The target was an acylphosphatase from a bacterium of the Terrabacteria group, a small enzyme of the family that hydrolyses acyl phosphates. The site lay along a helix, the neighbouring β-strand and the loop joining them, and the binder was a nanobody of 125 residues. All structures and outcomes described here came from computation, and no affinity was measured.

Target sequence: MRYKVRFEGIVQGVGFRYEVYQIATQLKLTGWVRNEMDGSVLCEVQGTNKKIEYLINHLYQVPRFQIDSVIKEEIPIKNESSFRMAN

Starting nanobody: QVQLVESGGGLVQTGGSLRLSCAASGRTDDIIIMGWFRQAPGKEREFVSSIILINGRTFYANSVKGRFTISRDNAKNTVYLQMNSLKAEDTAVYYCAARTPYGPSPRDESGYDYWGQGTQVTVSS

Computed backbone of the complex, before any changes:
Amino acid sequence: MRYKVRFEGIVQGVGFRYEVYQIATQLKLTGWVRNEMDGSVLCEVQGTNKKIEYLINHLYQVPRFQIDSVIKEEIPIKNESSFRMAN
Amino acid sequence: QVQLVESGGGLVQTGGSLRLSCAASGRTDDIIIMGWFRQAPGKEREFVSSIILINGRTFYANSVKGRFTISRDNAKNTVYLQMNSLKAEDTAVYYCAARTPYGPSPRDESGYDYWGQGTQVTVSS
């Protein structure tokens, strides 16, 4: 499965993208994460639903992140080999 | 399937207190946000309070801040709403609701997938 995920809240300037990158890489998920001009963080993530749920739940547990909404939309699978931070 | 069972409603005088409980059962692994909504006769259902179970972060409607406290017991899959300094305006059916991590703000009714049957709270003068 591949999802476009938008995170809203206190999610920029707090190490959020780097944490997404580290955990997604450890789980062998593919996709990317970037900051948006409106203060949100946008992510595309591909892998098993179990691994993606692990990533999301982990981000809720990081105290410096204050996640106010997580909007998920299923999108077509893409052929990628890694997870990257996109600026 | 998730089942939510509310308890603790009843009749109380103005200025009194009640504690509501909501026990979740079934496939609860994906439930990370629980909350309380209420509906008075002739009015639309409104947000009262919610809690993110995994980290304990809480949300309150302005009308109940300082009077109501939401809490959790993750070992029992249960949330509580301690209601103090009750007013006639608090009279309503109180619904427990639960949801996955995905969706809009924990204040937003549209993000909740599972609902209890409701428990009546009546505040009399």

Residues are numbered sequentially along each chain, without an antibody numbering scheme. Every substitution was made in the nanobody, and each mutant was compared with the parent sequence, meaning the best design up to that point.

In the starting model, the nanobody's Ile32 (CDR1), Ile52 and Ile54 (CDR2) and Pro101 (CDR3) gathered around Tyr60 on the target helix. Its Arg57 reached the target's loop and Asp68, while its Tyr102 and Gly103 lay against the strand.

The first mutant combined isoleucine 31 to threonine, in CDR1, with proline 101 to leucine, in CDR3. Predicted affinity decreased. Ile31 had made no steady contact, whereas Pro101 had rested against the target's Ile56 and Tyr60 and hydrogen-bonded to Tyr60 through its backbone. The mutant could not be placed reliably on the target, so neither substitution could be singled out.

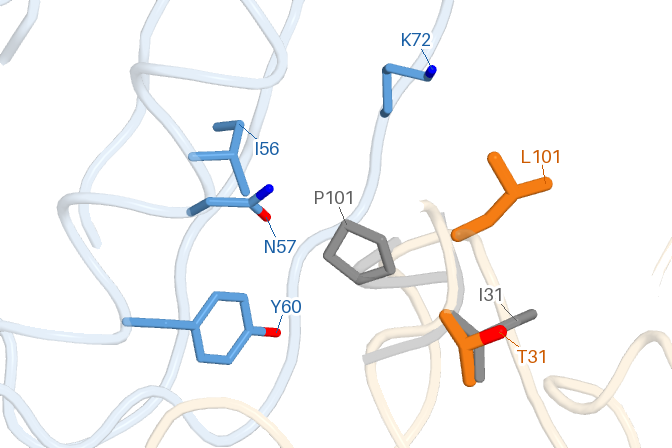
Proline 101 to leucine and isoleucine 31 to threonine are overlaid on the parent's pose near target Ile56, Asn57 and Tyr60, with old side chains gray, new ones orange and target residues blue. These views use one predicted model apiece and draw its polar contacts as dashes; the text follows the consensus of the predictions, so the two can differ.

Proline 101 to leucine was then paired with aspartate 30 to glycine, in CDR1, and this too was expected to hurt. Glycine removed a negative charge close to the target's Glu53, ordinarily a favorable move, but the model again gave no dependable complex. Losing the rigid proline may have unsettled CDR3 in this background.

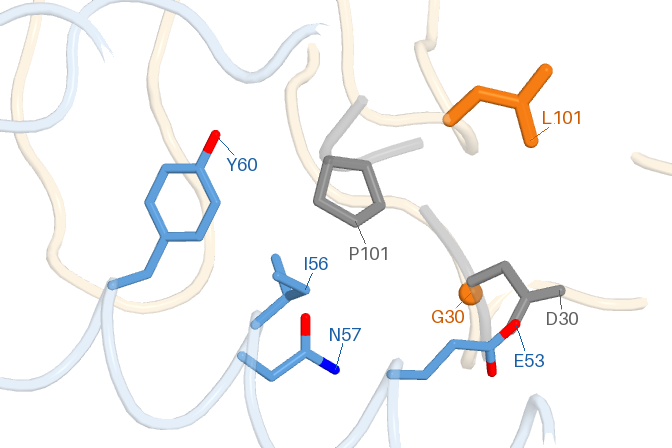
Proline 101 to leucine and aspartate 30 to glycine are overlaid on the parent's pose beside target Glu53, Ile56 and Tyr60.

Arginine 57 to glutamate, in CDR2, together with tyrosine 102 to valine, in CDR3, was predicted to be damaging. Arg57 had lain along the target's Gln66, hydrogen-bonded to the backbone of Ile67 and formed a salt bridge with Asp68. Tyr102 had covered the target's Ile56, Val70 and Lys72. No convincing pose emerged, plausibly because glutamate would repel Asp68 and valine is too short to cover the same surface.

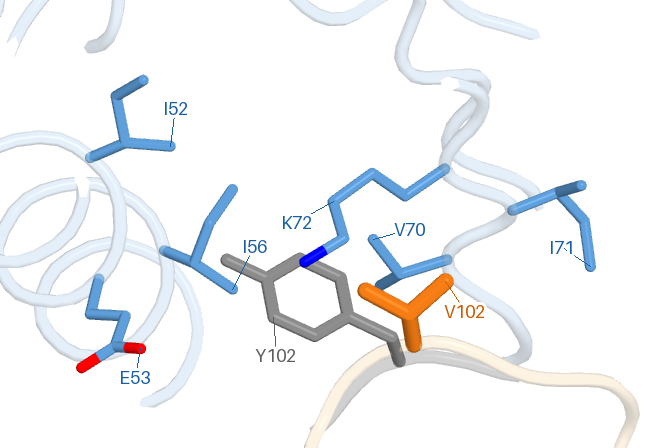
Tyrosine 102 to valine is overlaid on the parent's pose among target Ile56, Val70 and Lys72.

The next mutant carried aspartate 30 to glycine, isoleucine 31 to threonine and, in CDR3, glutamate 109 to leucine. Predicted affinity increased, and it became the parent sequence. None of the new residues held a steady contact with the target. Relief of the repulsion between the nanobody's Asp30 and the target's Glu53 was a reasonable explanation, although the three substitutions were not separated.

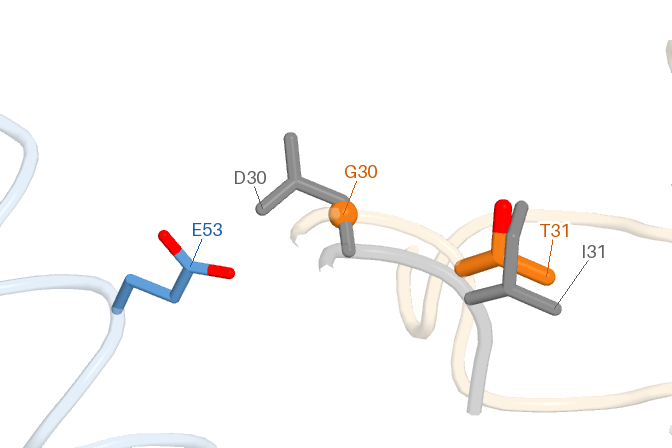
Aspartate 30 to glycine and isoleucine 31 to threonine are shown with target Glu53.

Asparagine 55 to leucine, in CDR2, with proline 101 to tyrosine and serine 105 to threonine, in CDR3, was expected to hurt badly. Asn55 had hydrogen-bonded to the backbone of the target's Tyr60, which a leucine side chain cannot do, and a tyrosine at 101 may have crowded that same target residue. Ser105 had only grazed the target's Asp68 and Ser69. The mutant's placement was too uncertain to test these explanations.

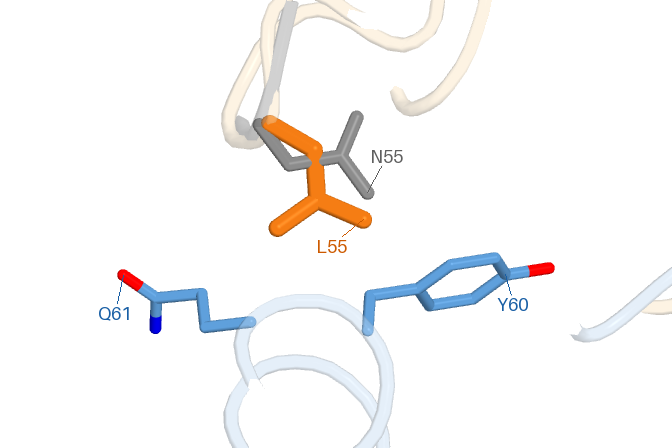
Asparagine 55 to leucine is overlaid on the parent's pose next to target Tyr60 and Gln61.

Proline 101 to leucine, now made alone, was predicted to be advantageous and was carried forward. Leu101 kept both the packing against the target's Tyr60 and the backbone hydrogen bond to it, and the nanobody's Gly103 gained a backbone hydrogen bond to the target's Ser69. Freed from the proline ring, the loop may have settled better against the strand. The same substitution had appeared in two unfavorable mutants, so its value seemed to depend on the residues at 30, 31 and 109.

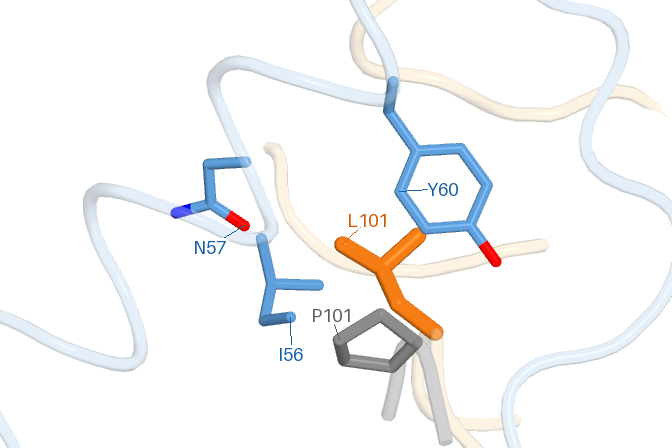
Proline 101 to leucine is shown beside target Ile56, Asn57 and Tyr60.

With arginine 57 to asparagine, leucine 101 to histidine and serine 105 to threonine, predicted affinity decreased sharply. Asparagine lacks the reach and charge with which arginine had engaged the target's Gln66, Ile67 and Asp68. Histidine brought a polar ring to where leucine had met the target's Tyr60, and threonine added bulk near the strand. Any of these could have contributed, and no reliable binding mode was found.

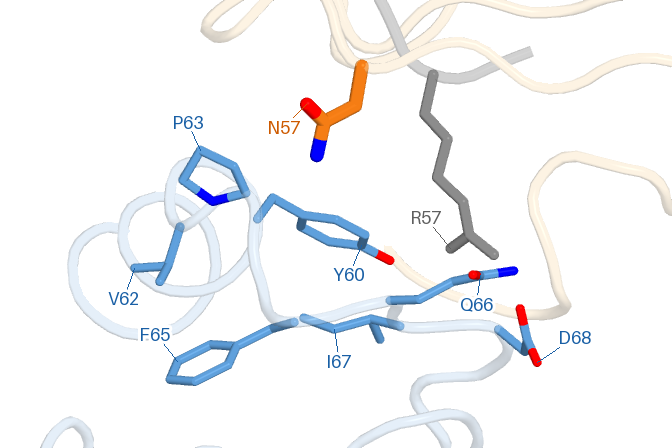
Arginine 57 to asparagine is shown near target Gln66, Ile67 and Asp68.

Leucine 101 to valine, combined with tyrosine 102 to methionine, was predicted to be very damaging. In this parent, Tyr102 hydrogen-bonded to the target's Glu53 and lay against that residue, Ile56, Val70 and Lys72. Methionine offers neither the hydroxyl nor the flat ring, and the shorter valine may have fitted the target's Tyr60 less well. The resulting complex was poorly defined.

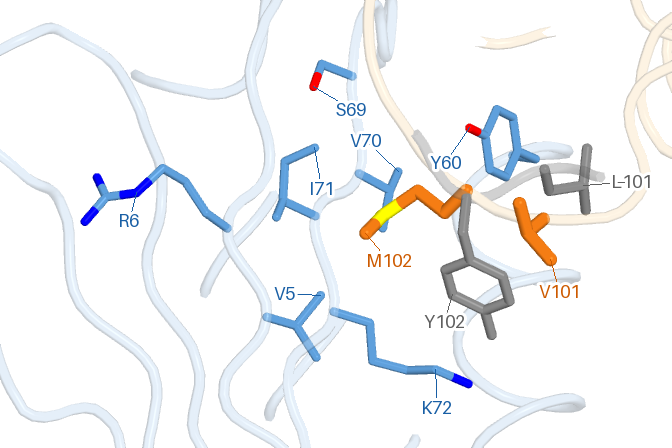
Tyrosine 102 to methionine and leucine 101 to valine are overlaid on the parent's pose near target Tyr60, Val70 and Lys72.

Another mutant joined arginine 57 to proline, glycine 103 to glutamine and serine 105 to aspartate. A steep decrease in affinity was predicted. Proline could replace none of the arginine's polar interactions, and aspartate brought a like charge toward the target's Asp68. Gly103 had hydrogen-bonded through its backbone to the target's Ser69 and Val70, a close approach that may leave little room for a side chain. The model did not settle on a trustworthy pose.

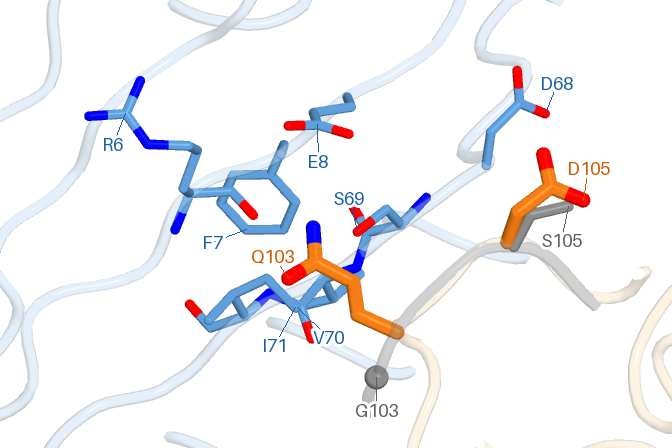
Glycine 103 to glutamine and serine 105 to aspartate are overlaid on the parent's pose along target Asp68, Ser69, Val70 and Ile71.

Isoleucine 32 to tyrosine, in CDR1, with aspartate 108 to valine, in CDR3, was expected to help greatly, and the pair entered the parent sequence. By this stage Ile32 no longer touched the target steadily, and neither did Asp108 or either replacement. The contacts therefore did not explain the gain. Better support for the loops or the loss of another negative charge may have played a part.

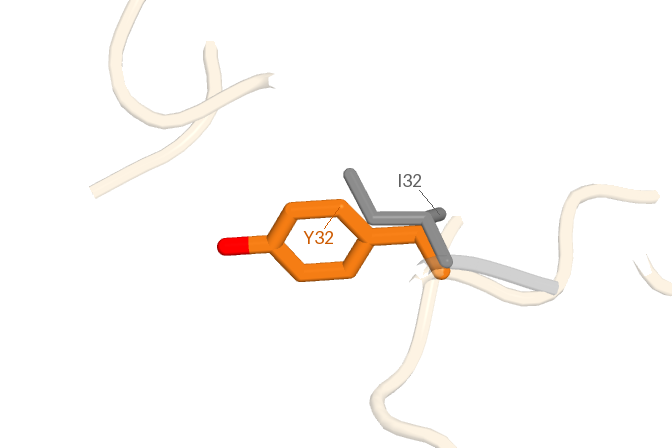
Isoleucine 32 to tyrosine is shown, with no target residue close enough to be drawn.

Arginine 57 to glutamine, accompanied by glycine 103 to alanine, decreased predicted affinity markedly. Glutamine can donate hydrogen bonds but cannot form the salt bridge with the target's Asp68. Even alanine's methyl group might have disturbed the backbone pairing with the target's Val70. No credible arrangement of the two proteins was obtained, and the share of each substitution remained unknown.

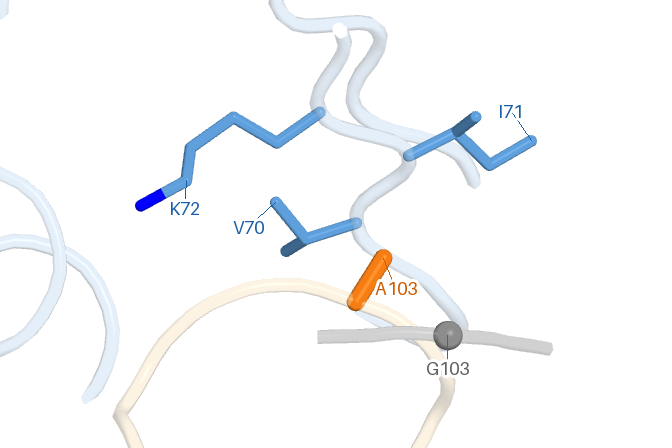
Glycine 103 to alanine is shown against target Val70, Ile71 and Lys72.

Isoleucine 52 to leucine, isoleucine 54 to arginine and, in CDR3, proline 104 to arginine were together expected to hurt severely. Leu52 still met the target's Tyr60, and Arg104, like the proline, made only glancing contacts. Ile54, however, had nestled against the target's Asn57, Tyr60 and Gln61, and of these Arg54 kept only Asn57.

The nanobody shifted on the target. Its Asn55 exchanged a hydrogen bond to the backbone of the target's Tyr60 for one to the backbone of Asn57, and its Arg57 lost hold of the target's Gln66 and Ile67. New packing and a hydrogen bond between its Tyr32 and the target's Glu53 evidently did not compensate.

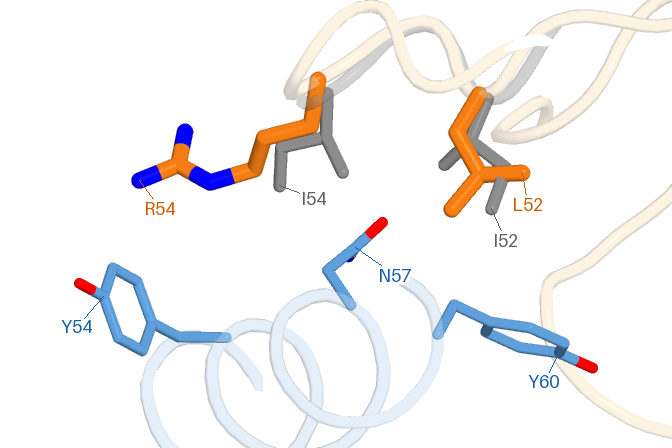
Isoleucine 54 to arginine and isoleucine 52 to leucine are shown with the parent overlaid on the mutant's pose, near target Tyr54, Asn57 and Tyr60.

For threonine 31 to alanine with isoleucine 54 to histidine, predicted affinity again decreased steeply. Alanine gave up only a faint touch on the target's Asn57. His54 lay against the target's Tyr54 and Asn57, away from Tyr60 and Gln61, and the nanobody shifted with the same gains and losses at its Tyr32, Asn55 and Arg57 as before. Since both shifted mutants had lost Ile54, this compact hydrophobic residue probably held CDR2 in register on the helix.

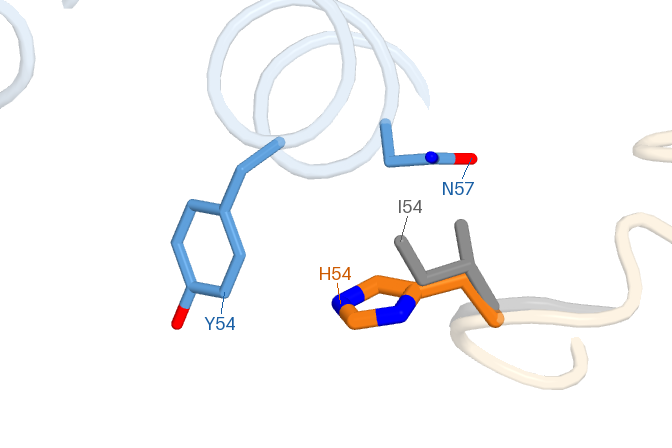
Isoleucine 54 to histidine is shown with the parent overlaid on the mutant's pose, beside target Tyr54 and Asn57.

Tyrosine 102 to lysine, on its own, was predicted to be severely damaging. The ring had spanned the target's Ile56, Val70 and Lys72, and without it the nanobody found no well-defined position. Lysine would cover this largely nonpolar patch poorly and bring a positive charge near Lys72. Together with the valine and methionine mutants, this suggested a need for a broad aromatic side chain.

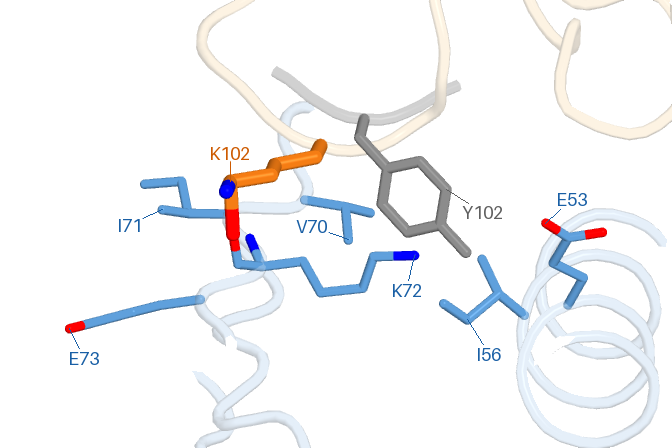
Tyrosine 102 to lysine is shown among target Glu53, Ile56, Val70 and Lys72.

Proline 104 to glutamine, also made alone, was expected to hurt. Both residues merely brushed the target's Asp68, Ser69 and Ile71, but their neighbours were affected. The nanobody's Gly103 lost its hydrogen bond to the target's Ser69, and its Ser105 lost a backbone hydrogen bond to the target's Asp68. The proline's role was probably to hold this stretch of CDR3 in shape for the strand.

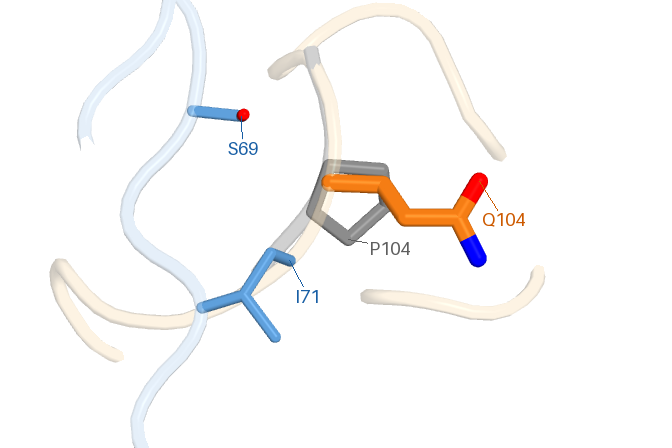
Proline 104 to glutamine is shown next to target Ser69 and Ile71.

Threonine 31 to valine, with leucine 101 to isoleucine, brought a large decrease in predicted affinity. Thr31 had only skimmed the target's Asn57, while Leu101 had leaned on its Tyr60. Although both substitutions were conservative, the complex could not be modelled with confidence. Isoleucine, like the valine tried earlier at 101, branches next to the backbone and may have strained the loop, though neither was tested alone.

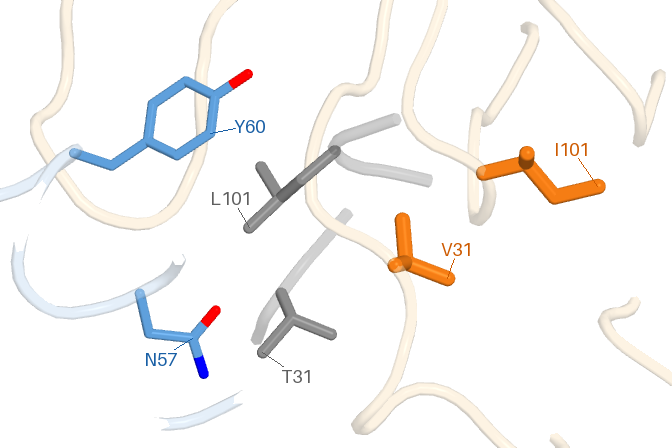
Leucine 101 to isoleucine and threonine 31 to valine are overlaid on the parent's pose near target Asn57 and Tyr60.

Isoleucine 54 to serine, together with arginine 57 to isoleucine, was predicted to be highly damaging. Serine is too small and polar to reproduce the packing against the target's Asn57, Tyr60 and Gln61, and isoleucine offers nothing to its Ile67 backbone or Asp68 carboxylate. With both CDR2 anchors presumably weakened, no dependable pose remained.

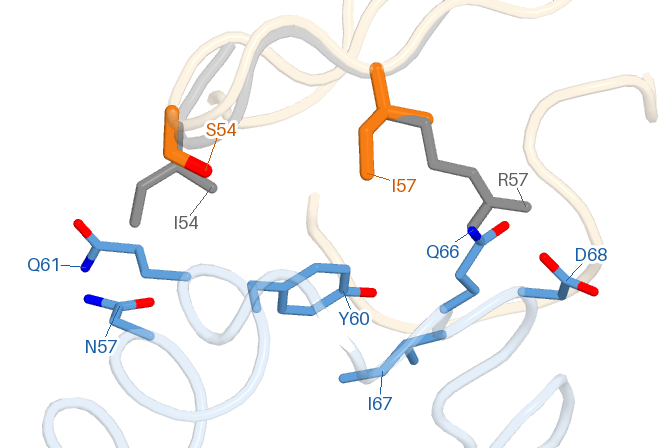
Arginine 57 to isoleucine and isoleucine 54 to serine are overlaid on the parent's pose near target Tyr60, Gln61, Gln66 and Asp68.

The best design overall was the parent sequence carrying Gly30, Thr31, Tyr32, Leu101, Val108 and Leu109. Its interface was modelled with confidence, and its predicted affinity was far above that of the starting nanobody.

Final nanobody: QVQLVESGGGLVQTGGSLRLSCAASGRTDGTYIMGWFRQAPGKEREFVSSIILINGRTFYANSVKGRFTISRDNAKNTVYLQMNSLKAEDTAVYYCAARTLYGPSPRVLSGYDYWGQGTQVTVSS

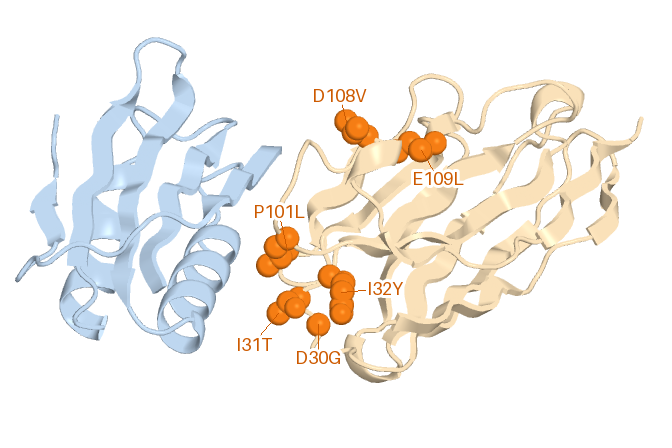
The final complex is shown with the target in pale blue, the nanobody in pale orange and the side chains that differ from the start as orange spheres.

On the target's helix, the predictions favored aliphatic side chains around Tyr60, supplied by the nanobody's Ile52, Ile54 and Leu101, with its Asn55 hydrogen-bonding to the target backbone. Leucine at 101 helped only once positions 30, 31 and 109 had changed. At the target's loop, they favored a long, positive Arg57 reaching Gln66, Ile67 and Asp68, although it was never replaced alone. Along the strand, they favored the nanobody's aromatic Tyr102 over the target's Ile56, Val70 and Lys72, followed by Gly103, Pro104 and Ser105, which presented backbone to the target's Asp68, Ser69 and Val70.

The predictions went against designs with polar or charged residues at 54, no positive charge at 57, no ring at 102, a side chain at 103 or no proline at 104. They also suggested keeping acidic residues away from the target's Glu53 and Asp68. Most of the retained substitutions made no steady contact with the target, so the favored approach was to preserve the central contacts and vary the loop positions around them.